The target is a protein from an unclassified Bacteroidota bacterium, annotated as containing a secretion system C-terminal sorting domain; the sequence used here may represent a single domain.

Target sequence: MTDPCFNYTGVEENVSGTEDFSIFPNPTNGIFLIKSNNGINEIKIYNVLGEKIYKIKDCKQMKSIEINLSYYPKGVYFVKINDNNKIYTQKILIK

The binder is a nanobody of 122 residues.

Starting sequence: QVQLVESGGGSVQPGGSLRLSCVVSGYNMDDYVNGWFRQVPGKGLEWVSGIVASFDETYYADSVKGRFTISQDNAKNTVYLQMNSLKPEDTAMYYCAAFGFDSETGEFPWYWGKGTQVTVSS

A model of the two together, with the target as the first chain:
Amino acid sequence: MTDPCFNYTGVEENVSGTEDFSIFPNPTNGIFLIKSNNGINEIKIYNVLGEKIYKIKDCKQMKSIEINLSYYPKGVYFVKINDNNKIYTQKILIK
Amino acid sequence: QVQLVESGGGSVQPGGSLRLSCVVSGYNMDDYVNGWFRQVPGKGLEWVSGIVASFDETYYADSVKGRFTISQDNAKNTVYLQMNSLKPEDTAMYYCAAFGFDSETGEFPWYWGKGTQVTVSS
């Protein structure tokens, strides 16, 4: 089993809206894609108890990363994304 | 400035009911998980219940599931905990809490109330 960052295929697509990041689908079955125009450095994911349940180390120059949390309990999670310049957050629902 | 103010605690006999209220200000309730923790003297802090109203999701510790109900009223800036079928082991200081993203610091802070005492005894 390799680091999730090593399993990604880069996707050169701009995210929509005013943010440099997007996460979809939301709600999700536990599999979702994180897209970033500036690249993704670090991802941290917290449950509703504020516990960090998932962390992905430096994914240099990756603009699209697929996350699989399908084995985690259903519910709301908070995703924190760092691109070395800014921090972005989004709630996701795993149903 | 974030404030969480609990009320509704008190004394009740086993099998009784109480409704706790937490009036909040200084943050958007829909951006946070709002919830309740409790602490029995001599024990650590125990999570009781949480709500993420924007997704219509509620969560309960196994020890209270089926007996307690959490709800949120955004118009009143209030989180409620309806506690039914109370047991002596539910005796504790109950704290309202909120967890979410602070855009100013980039952190996921916790905000806490001062607590309200619930005592269940015959």
């Amino acid at each position: 089993m390799t680091d999730p960052c090593f399993n990604y295929t880069g996707v050169e697509e701009n995210v929509s809206g005013t943010e440099d990041f997007s996460i979809f689908p939301n709600p999700t079955n536990g599999i979702f894609l994180i897209k970033s125009n500036n690249g993704i450095n670090e991802i941290k994911i917290y449950n509703v108890l504020g516990e960090k349940i998932y962390k992905i180390k430096d994914c240099k120059q990756m603009k699209s990363i697929e996350i699989n949390l399908s084995y985690y309990p259903k519910g709301v999670y908070f995703v924190k994304i760092n691109d070395n310049n800014k921090i972005y957050t989004q709630k996701i629902l795993i149903k | 400035q974030v404030q969480l103010v609990e009320s509704g605690g008190g004394s009740v006999q086993p099998g009784g009911s109480l409704r706790l209220s937490c009036v909040v200000s200084g943050y958007n309730m829909d951006d946070y998980v709002n919830g309740w923790f409790r602490q029995v003297p001599g024990k650590g802090l125990e999570w009781v219940s949480g709500i993420v109203a924007s997704f219509d999701e509620t969560y309960y510790a196994d020890s209270v599931k089926g007996r307690f109900t959490i709800s949120q009223d955004n118009a009143k800036n209030t989180v409620y905990l309806q506690m039914n079928s109370l047991k002596p082991e539910d005796t504790a200081m109950y704290y309202c809490a909120a967890f979410g993203f602070d855009s100013e610091t980039g952190e996921f802070p916790w905000y806490w109330g001062k607590g309200t005492q619930v005592t269940v005894s015959s």

Both chains are numbered sequentially, without an antibody numbering scheme. The site on the target lies mainly on strands, which present Tyr46, Val76, Phe78, Lys80, Ile87, Thr89, Lys91 and Leu93, with Val48, Leu49 and Gly50 in an adjoining loop. All structures and binding outcomes below are computed, not measured.

## Trial 1: F99W+G100N+F101L

F99W+G100N+F101L, in the binder's CDR3, is predicted to strengthen binding. Phe99 lies against the target's Tyr46, Gly50 and Phe78, whereas Trp99, whose ring carries an NH donor, hydrogen-bonds to the backbone of Val48. Gly100 has no stable contact, but Asn100 hydrogen-bonds to the target's Lys91. Phe101 rests on the target's Ile87 and Thr89, while the smaller Leu101 settles among Tyr46, Phe78, Lys80 and Thr89.

Nearby, the binder's Asp31 takes over from Asp30 in a backbone hydrogen bond to Lys91, and its Ser103 gains contact with Thr89. The trial cannot divide the credit among the edits, and all three enter the running best.

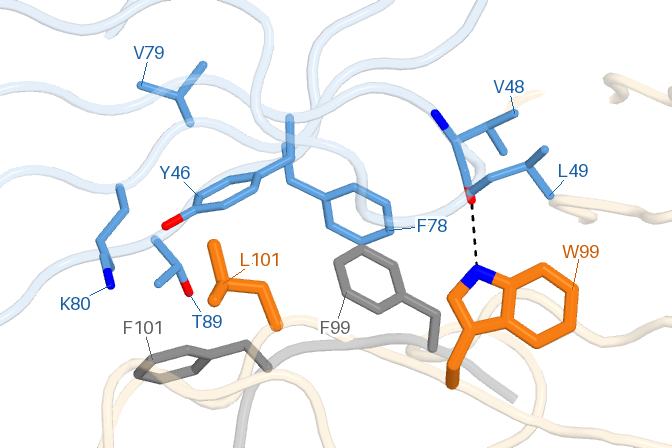
F101L and F99W near the target's Tyr46, Val48, Phe78 and Thr89, with old side chains in gray, new ones in orange and target residues in blue. In every panel, a dashed line is a polar contact in that particular model; a bond that most other predictions lack is treated as absent in the text.

## Trial 2: S54E

With S54E, predicted binding is essentially unchanged. Ser54 in CDR2 has no lasting contact in the running best, and Glu54 forms a salt bridge with the target's Lys91. However, the binder's Asn100 loses its bond to that lysine, and its Phe55 leaves the target's Ile92. The gain and losses may cancel. The edit is set aside.

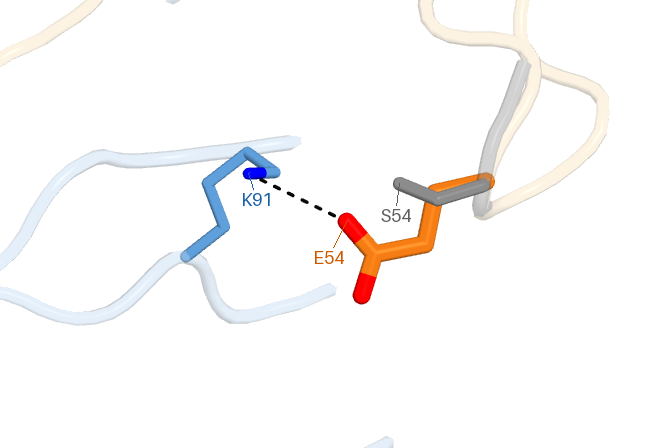
S54E beside the target's Lys91.

## Trial 3: Y59F

With Y59F installed, the nanobody is expected to be a better binder. Tyr59 in CDR2 touches the target's Val48 and Gly75 and hydrogen-bonds to the backbone of Val76. Phe59, lacking the hydroxyl, simply lies against Val48 and Val76, while the binder's Trp99 and Trp110 gain contact with the target's Leu49. A hydrogen bond must repay the cost of taking its partners out of water, and this one may not do so. Y59F is carried forward.

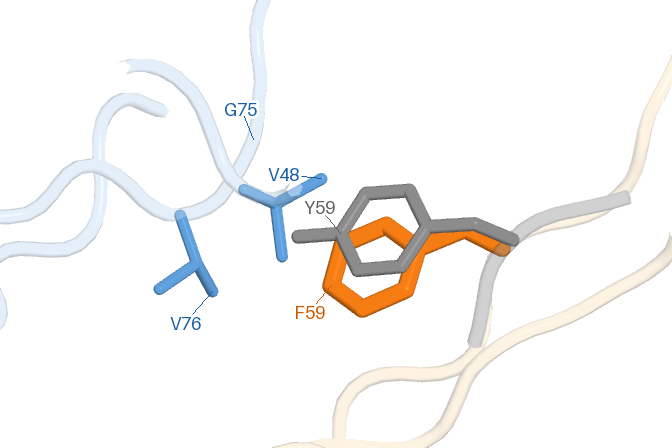
Y59F with the target's Val48, Gly75 and Val76.

## Trial 4: F55W+L101Y

Introducing F55W+L101Y sharply decreases predicted affinity. Phe55 in CDR2 normally contacts the target's Asn26, Val76, Lys91, Ile92 and Leu93, and Leu101 fills the patch around Tyr46 and Phe78. The variant cannot be placed reliably on the target, so its contacts are unknown. Both replacements are larger, which makes crowding plausible, but neither can be blamed individually. The running best stands.

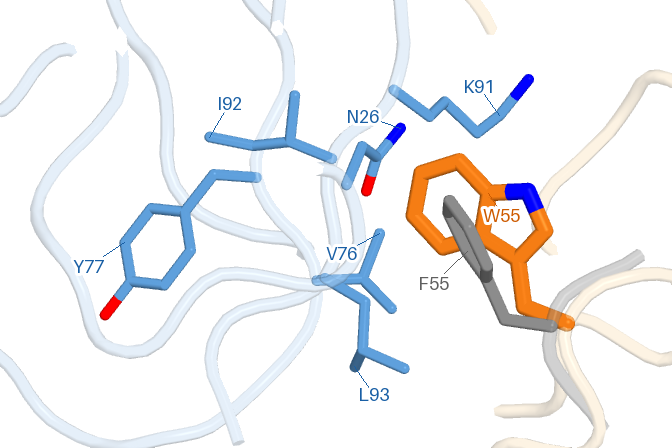
F55W, overlaid on the earlier design's pose, with the target's Asn26, Val76, Lys91 and Leu93.

## Trial 5: F108M

F108M is computed to lower affinity. Met108 in CDR3 touches the same target residues as Phe108, namely Tyr46, Gly50 and Phe78, and the binder's Trp99 trades Leu49 for Phe78. A flat, rigid ring probably fits these aromatic neighbors better than a flexible chain does. Phe108 stays.

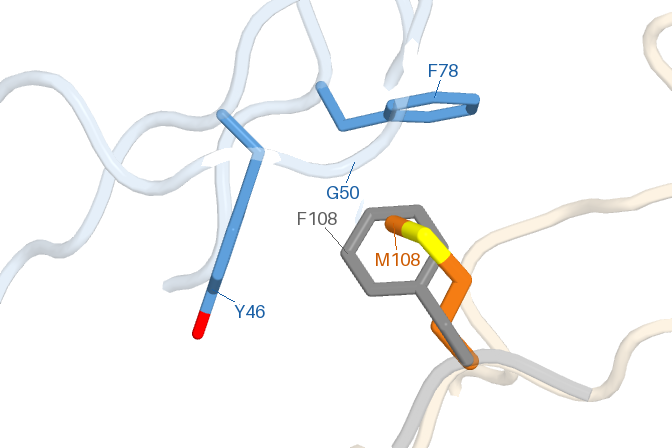
F108M with the target's Tyr46, Gly50 and Phe78.

## Trial 6: N100G

N100G is predicted to weaken binding greatly. The hydrogen bond from Asn100 to the target's Lys91 disappears, and Gly100 only grazes Phe78. The binder's backbone bond to Lys91 returns from Asp31 to Asp30, and Ser103 leaves the target's Thr89.

This reversal isolates one edit from trial 1 and shows that Asn100 matters in the present design. Since trial 2 loses the same hydrogen bond at no net cost, asparagine may also help by shaping a loop that glycine leaves too flexible. Asn100 is retained.

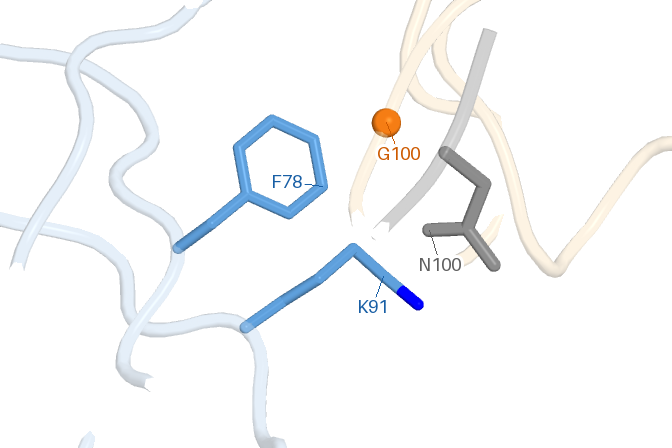
N100G near the target's Phe78 and Lys91.

## Trial 7: S54E+E57V

With S54E+E57V, modelled binding improves on the running best. Glu54 again forms the salt bridge with the target's Lys91 that Ser54 cannot, and this time Asn100 keeps its bond. Val57 contacts the target's Val76 and Leu93, just as Glu57 does, but removes a charge from beside these nonpolar side chains. The binder's Phe59 loses contact with Val76, and its Trp110 with Leu49.

Because S54E alone is neutral on an earlier background, the valine probably contributes, by itself or in combination. Both edits are carried forward.

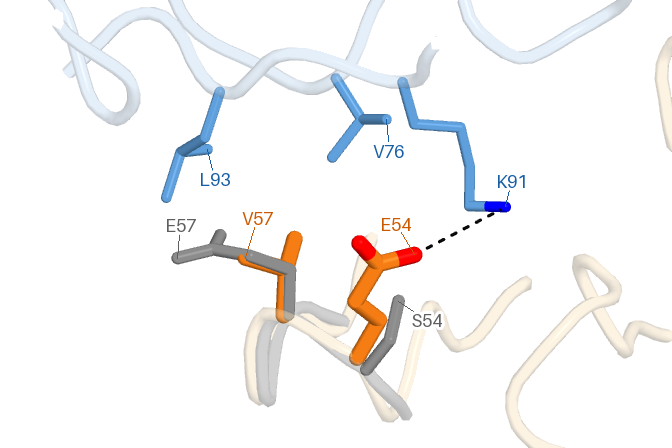
E57V and S54E with the target's Val76, Lys91 and Leu93.

## Trial 8: D102L

D102L is expected to make a far poorer binder. Asp102 in CDR3 only brushes the target's Thr89, and the leucine variant has no dependable bound arrangement. The contacts do not explain so large a loss; the aspartate may support the conformation of the loop. It remains in place.

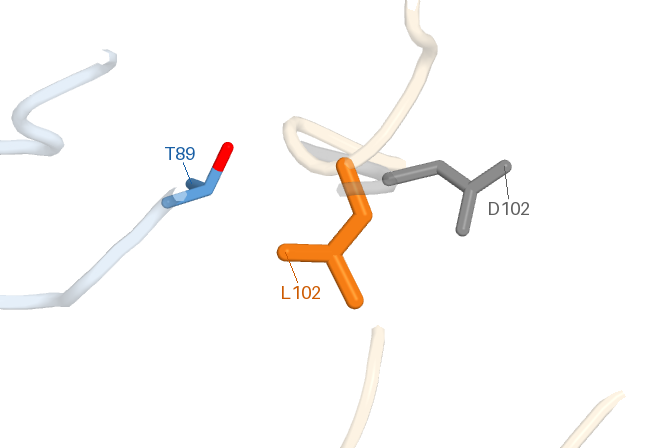
D102L near the target's Thr89.

## Trial 9: F59E+D102E+G106S

Introducing F59E+D102E+G106S causes a steep fall in predicted affinity. In the running best, Phe59 touches the target's Val48, Asp102 lies at the edge of Thr89, and the backbone of Gly106 in CDR3 hydrogen-bonds to Lys80. No trustworthy complex emerges for the variant. A charge near Val48, a longer side chain at 102 or the loss of glycine's backbone freedom could each be responsible. None of the edits is kept.

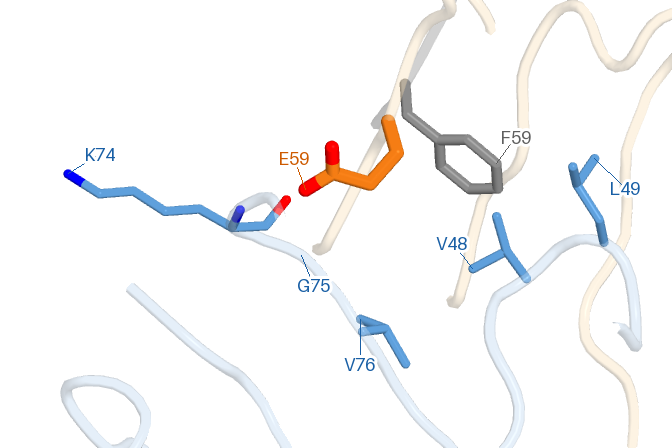
F59E with the target's Val48, Leu49 and Val76.

## Trial 10: L101M

L101M is predicted to reduce affinity. Met101 retains the leucine's contacts with the target's Tyr46, Phe78, Lys80 and Thr89, although the binder's Ser103 moves off Thr89. Both side chains are hydrophobic and similar in size, so the patch appears sensitive to shape. Leu101 stays.

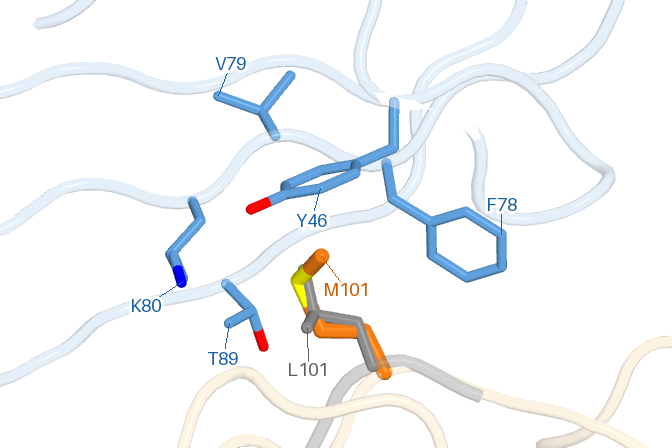
L101M among the target's Tyr46, Phe78, Lys80 and Thr89.

## Trial 11: F108Q

F108Q greatly weakens binding in the model. Gln108 still touches the target's Tyr46 and hydrogen-bonds to the backbone of Gly50, but it gives up the phenylalanine's packing against Gly50 and Phe78. The binder's Trp99 gains contacts in this area, while Phe55 loses the target's Asn26 and Val57 loses Leu93. Together with trial 5, this suggests that a flexible hydrophobic chain only partly replaces the ring and a polar one does worse still. The edit is discarded.

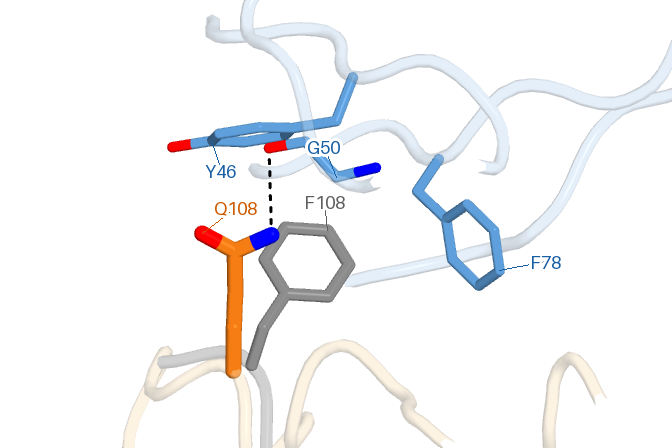
F108Q with the target's Tyr46, Gly50 and Phe78.

## Trial 12: P109E

With P109E, predicted binding improves. Neither proline nor glutamate at this CDR3 position makes a persistent contact with the target, so the contacts offer no explanation. Removing proline's backbone constraint might help the adjacent Phe108 settle, but this is conjecture. P109E joins the running best.

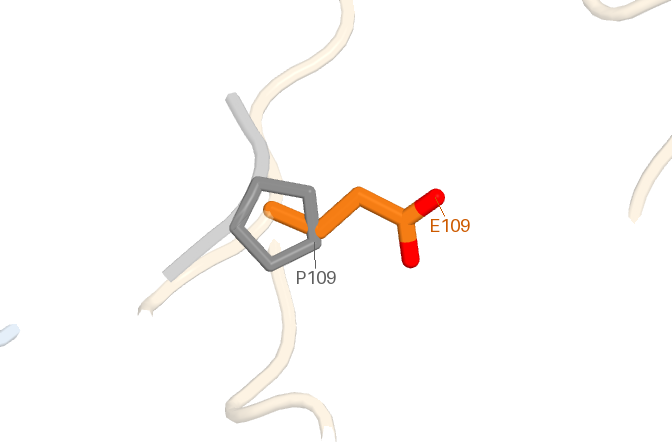
P109E, with no target residue near enough to be drawn.

## Trial 13: F59M+L101I+G106E

With F59M+L101I+G106E installed, the nanobody is expected to bind much less well. Met59 preserves the contact with the target's Val48, and Ile101 has the same partners as Leu101. In place of the glycine's backbone bond to the target's Lys80, Glu106 forms salt bridges with Lys44 and Lys80 and touches Ile87. The binder's Asn100, however, loses its bond to Lys91.

Isoleucine's branching close to the backbone, or the loss of glycine, may distort CDR3, though no edit is isolated. Added salt bridges do not guarantee a better design, and the running best is unchanged.

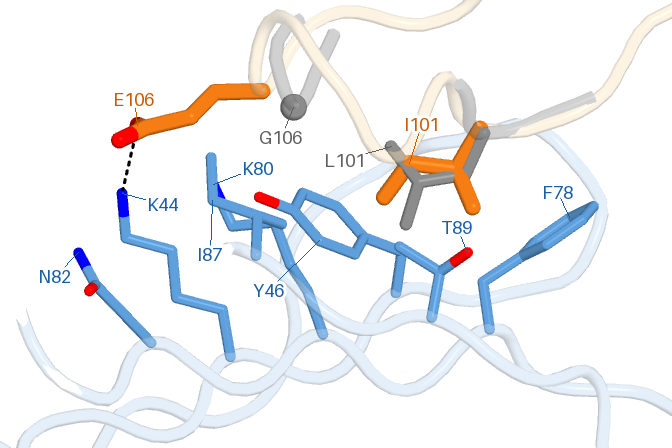
L101I and G106E with the target's Lys44, Tyr46, Phe78, Lys80, Ile87 and Thr89.

## Trial 14: F59P

Introducing F59P leaves predicted affinity about the same. Phe59 touches the target's Val48, whereas Pro59 makes no regular contact. The ring therefore seems dispensable, which fits the idea that trial 3 gains by removing the hydroxyl. With no advantage to the edit, Phe59 is kept.

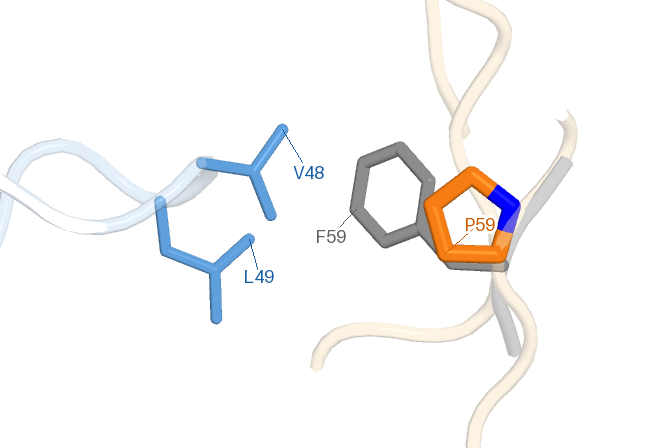
F59P near the target's Val48 and Leu49.

## Trial 15: L101P+F108Y

L101P+F108Y is computed to lower affinity severely. Leu101 and Phe108 both lie on the target's Tyr46 and Phe78, and with both replaced the binding orientation becomes uncertain. Proline shortens the side chain and restricts the backbone, while tyrosine adds a hydroxyl to a largely nonpolar contact. Either could be harmful, and neither is adopted.

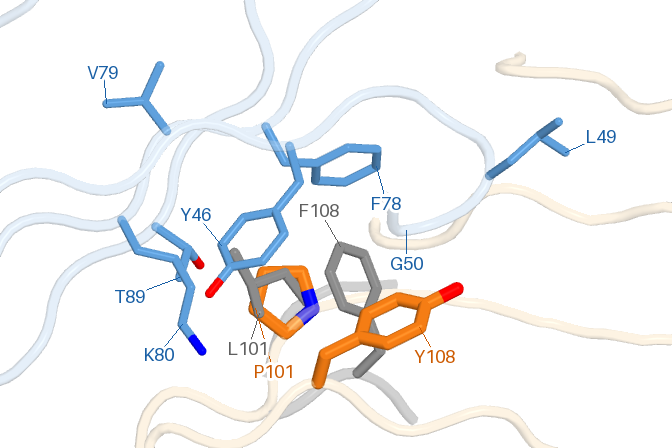
L101P and F108Y with the target's Tyr46, Gly50, Phe78, Lys80 and Thr89.

## Trial 16: L101H

L101H is predicted to weaken binding substantially. His101 reaches the same target residues as leucine and adds a hydrogen bond to Thr89, but the binder's Asn100 loses its bond to Lys91. A flat, polar ring probably suits this patch poorly and disturbs its neighbor in the loop. Leu101 is retained.

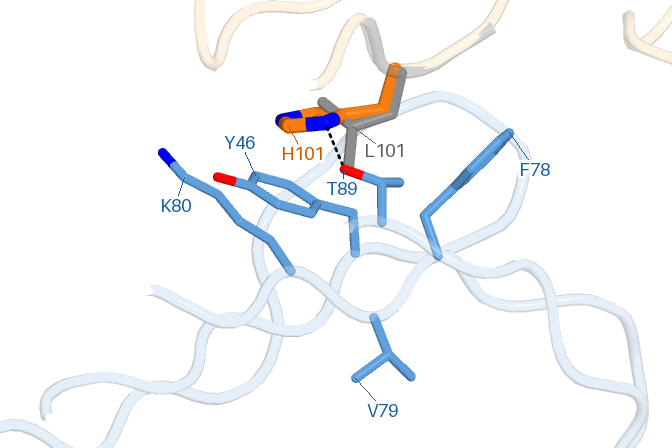
L101H among the target's Tyr46, Phe78, Lys80 and Thr89.

## Trial 17: F55P+S103R

With F55P+S103R, modelled binding deteriorates. Pro55 keeps the target's Val76 and Leu93 but no longer reaches Asn26, Lys91 or Ile92. Arg103 only skims Ile87 and Thr89, whereas Ser103 sits against Thr89. The binder also loses the bonds from Asp31 and Glu54 to Lys91 and the contact of Val52 with Val76. Losing the ring may loosen CDR2, although the arginine could share the blame. Neither edit is kept.

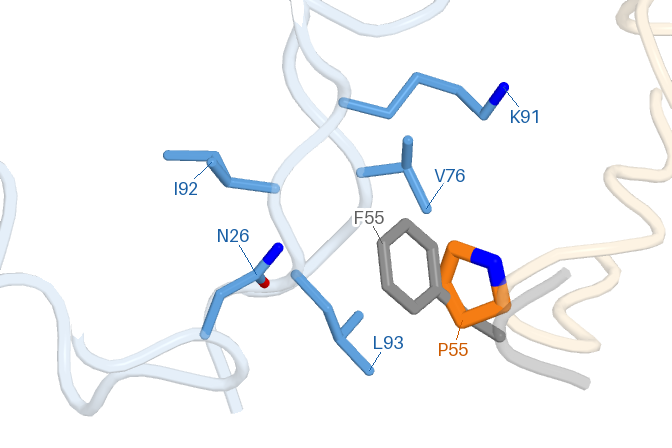
F55P with the target's Asn26, Val76, Lys91, Ile92 and Leu93.

## The final design

The best design overall comes from trial 12 and carries S54E+E57V+Y59F+F99W+G100N+F101L+P109E. It is predicted to bind far better than the starting nanobody, with a confidently modelled interface.

Final sequence: QVQLVESGGGSVQPGGSLRLSCVVSGYNMDDYVNGWFRQVPGKGLEWVSGIVAEFDVTFYADSVKGRFTISQDNAKNTVYLQMNSLKPEDTAMYYCAAWNLDSETGEFEWYWGKGTQVTVSS

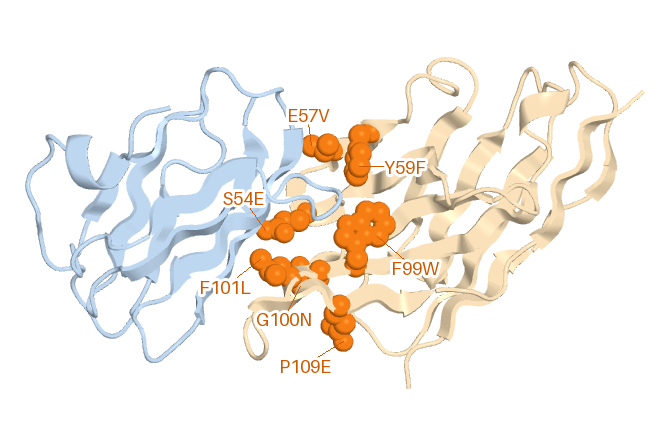
The final complex, with the target in pale blue, the binder in pale orange and side chains that differ from the start as orange spheres.

## What the target asks of a binder

The predictions favor close nonpolar packing on the target's Tyr46 and Phe78, supplied by leucine at binder position 101 and phenylalanine at 108. Around the target's Val76 and Leu93, they favor Phe55 with the small, uncharged Val57. The target's Lys91 is the polar center, engaged by Asn100, Glu54 and the backbone of Asp31, while Trp99 bonds to the backbone of Val48. Position 59 does well with phenylalanine or proline, and glutamate is preferred to proline at 109 for reasons that remain unclear.

The predictions argue against polar or more flexible replacements at 101 and 108, glycine at 100 and leucine at 102. Gly106 is best preserved, although it is changed only in combination with other edits. An extra hydrogen bond or salt bridge is generally a poor exchange for well-fitted packing on this surface.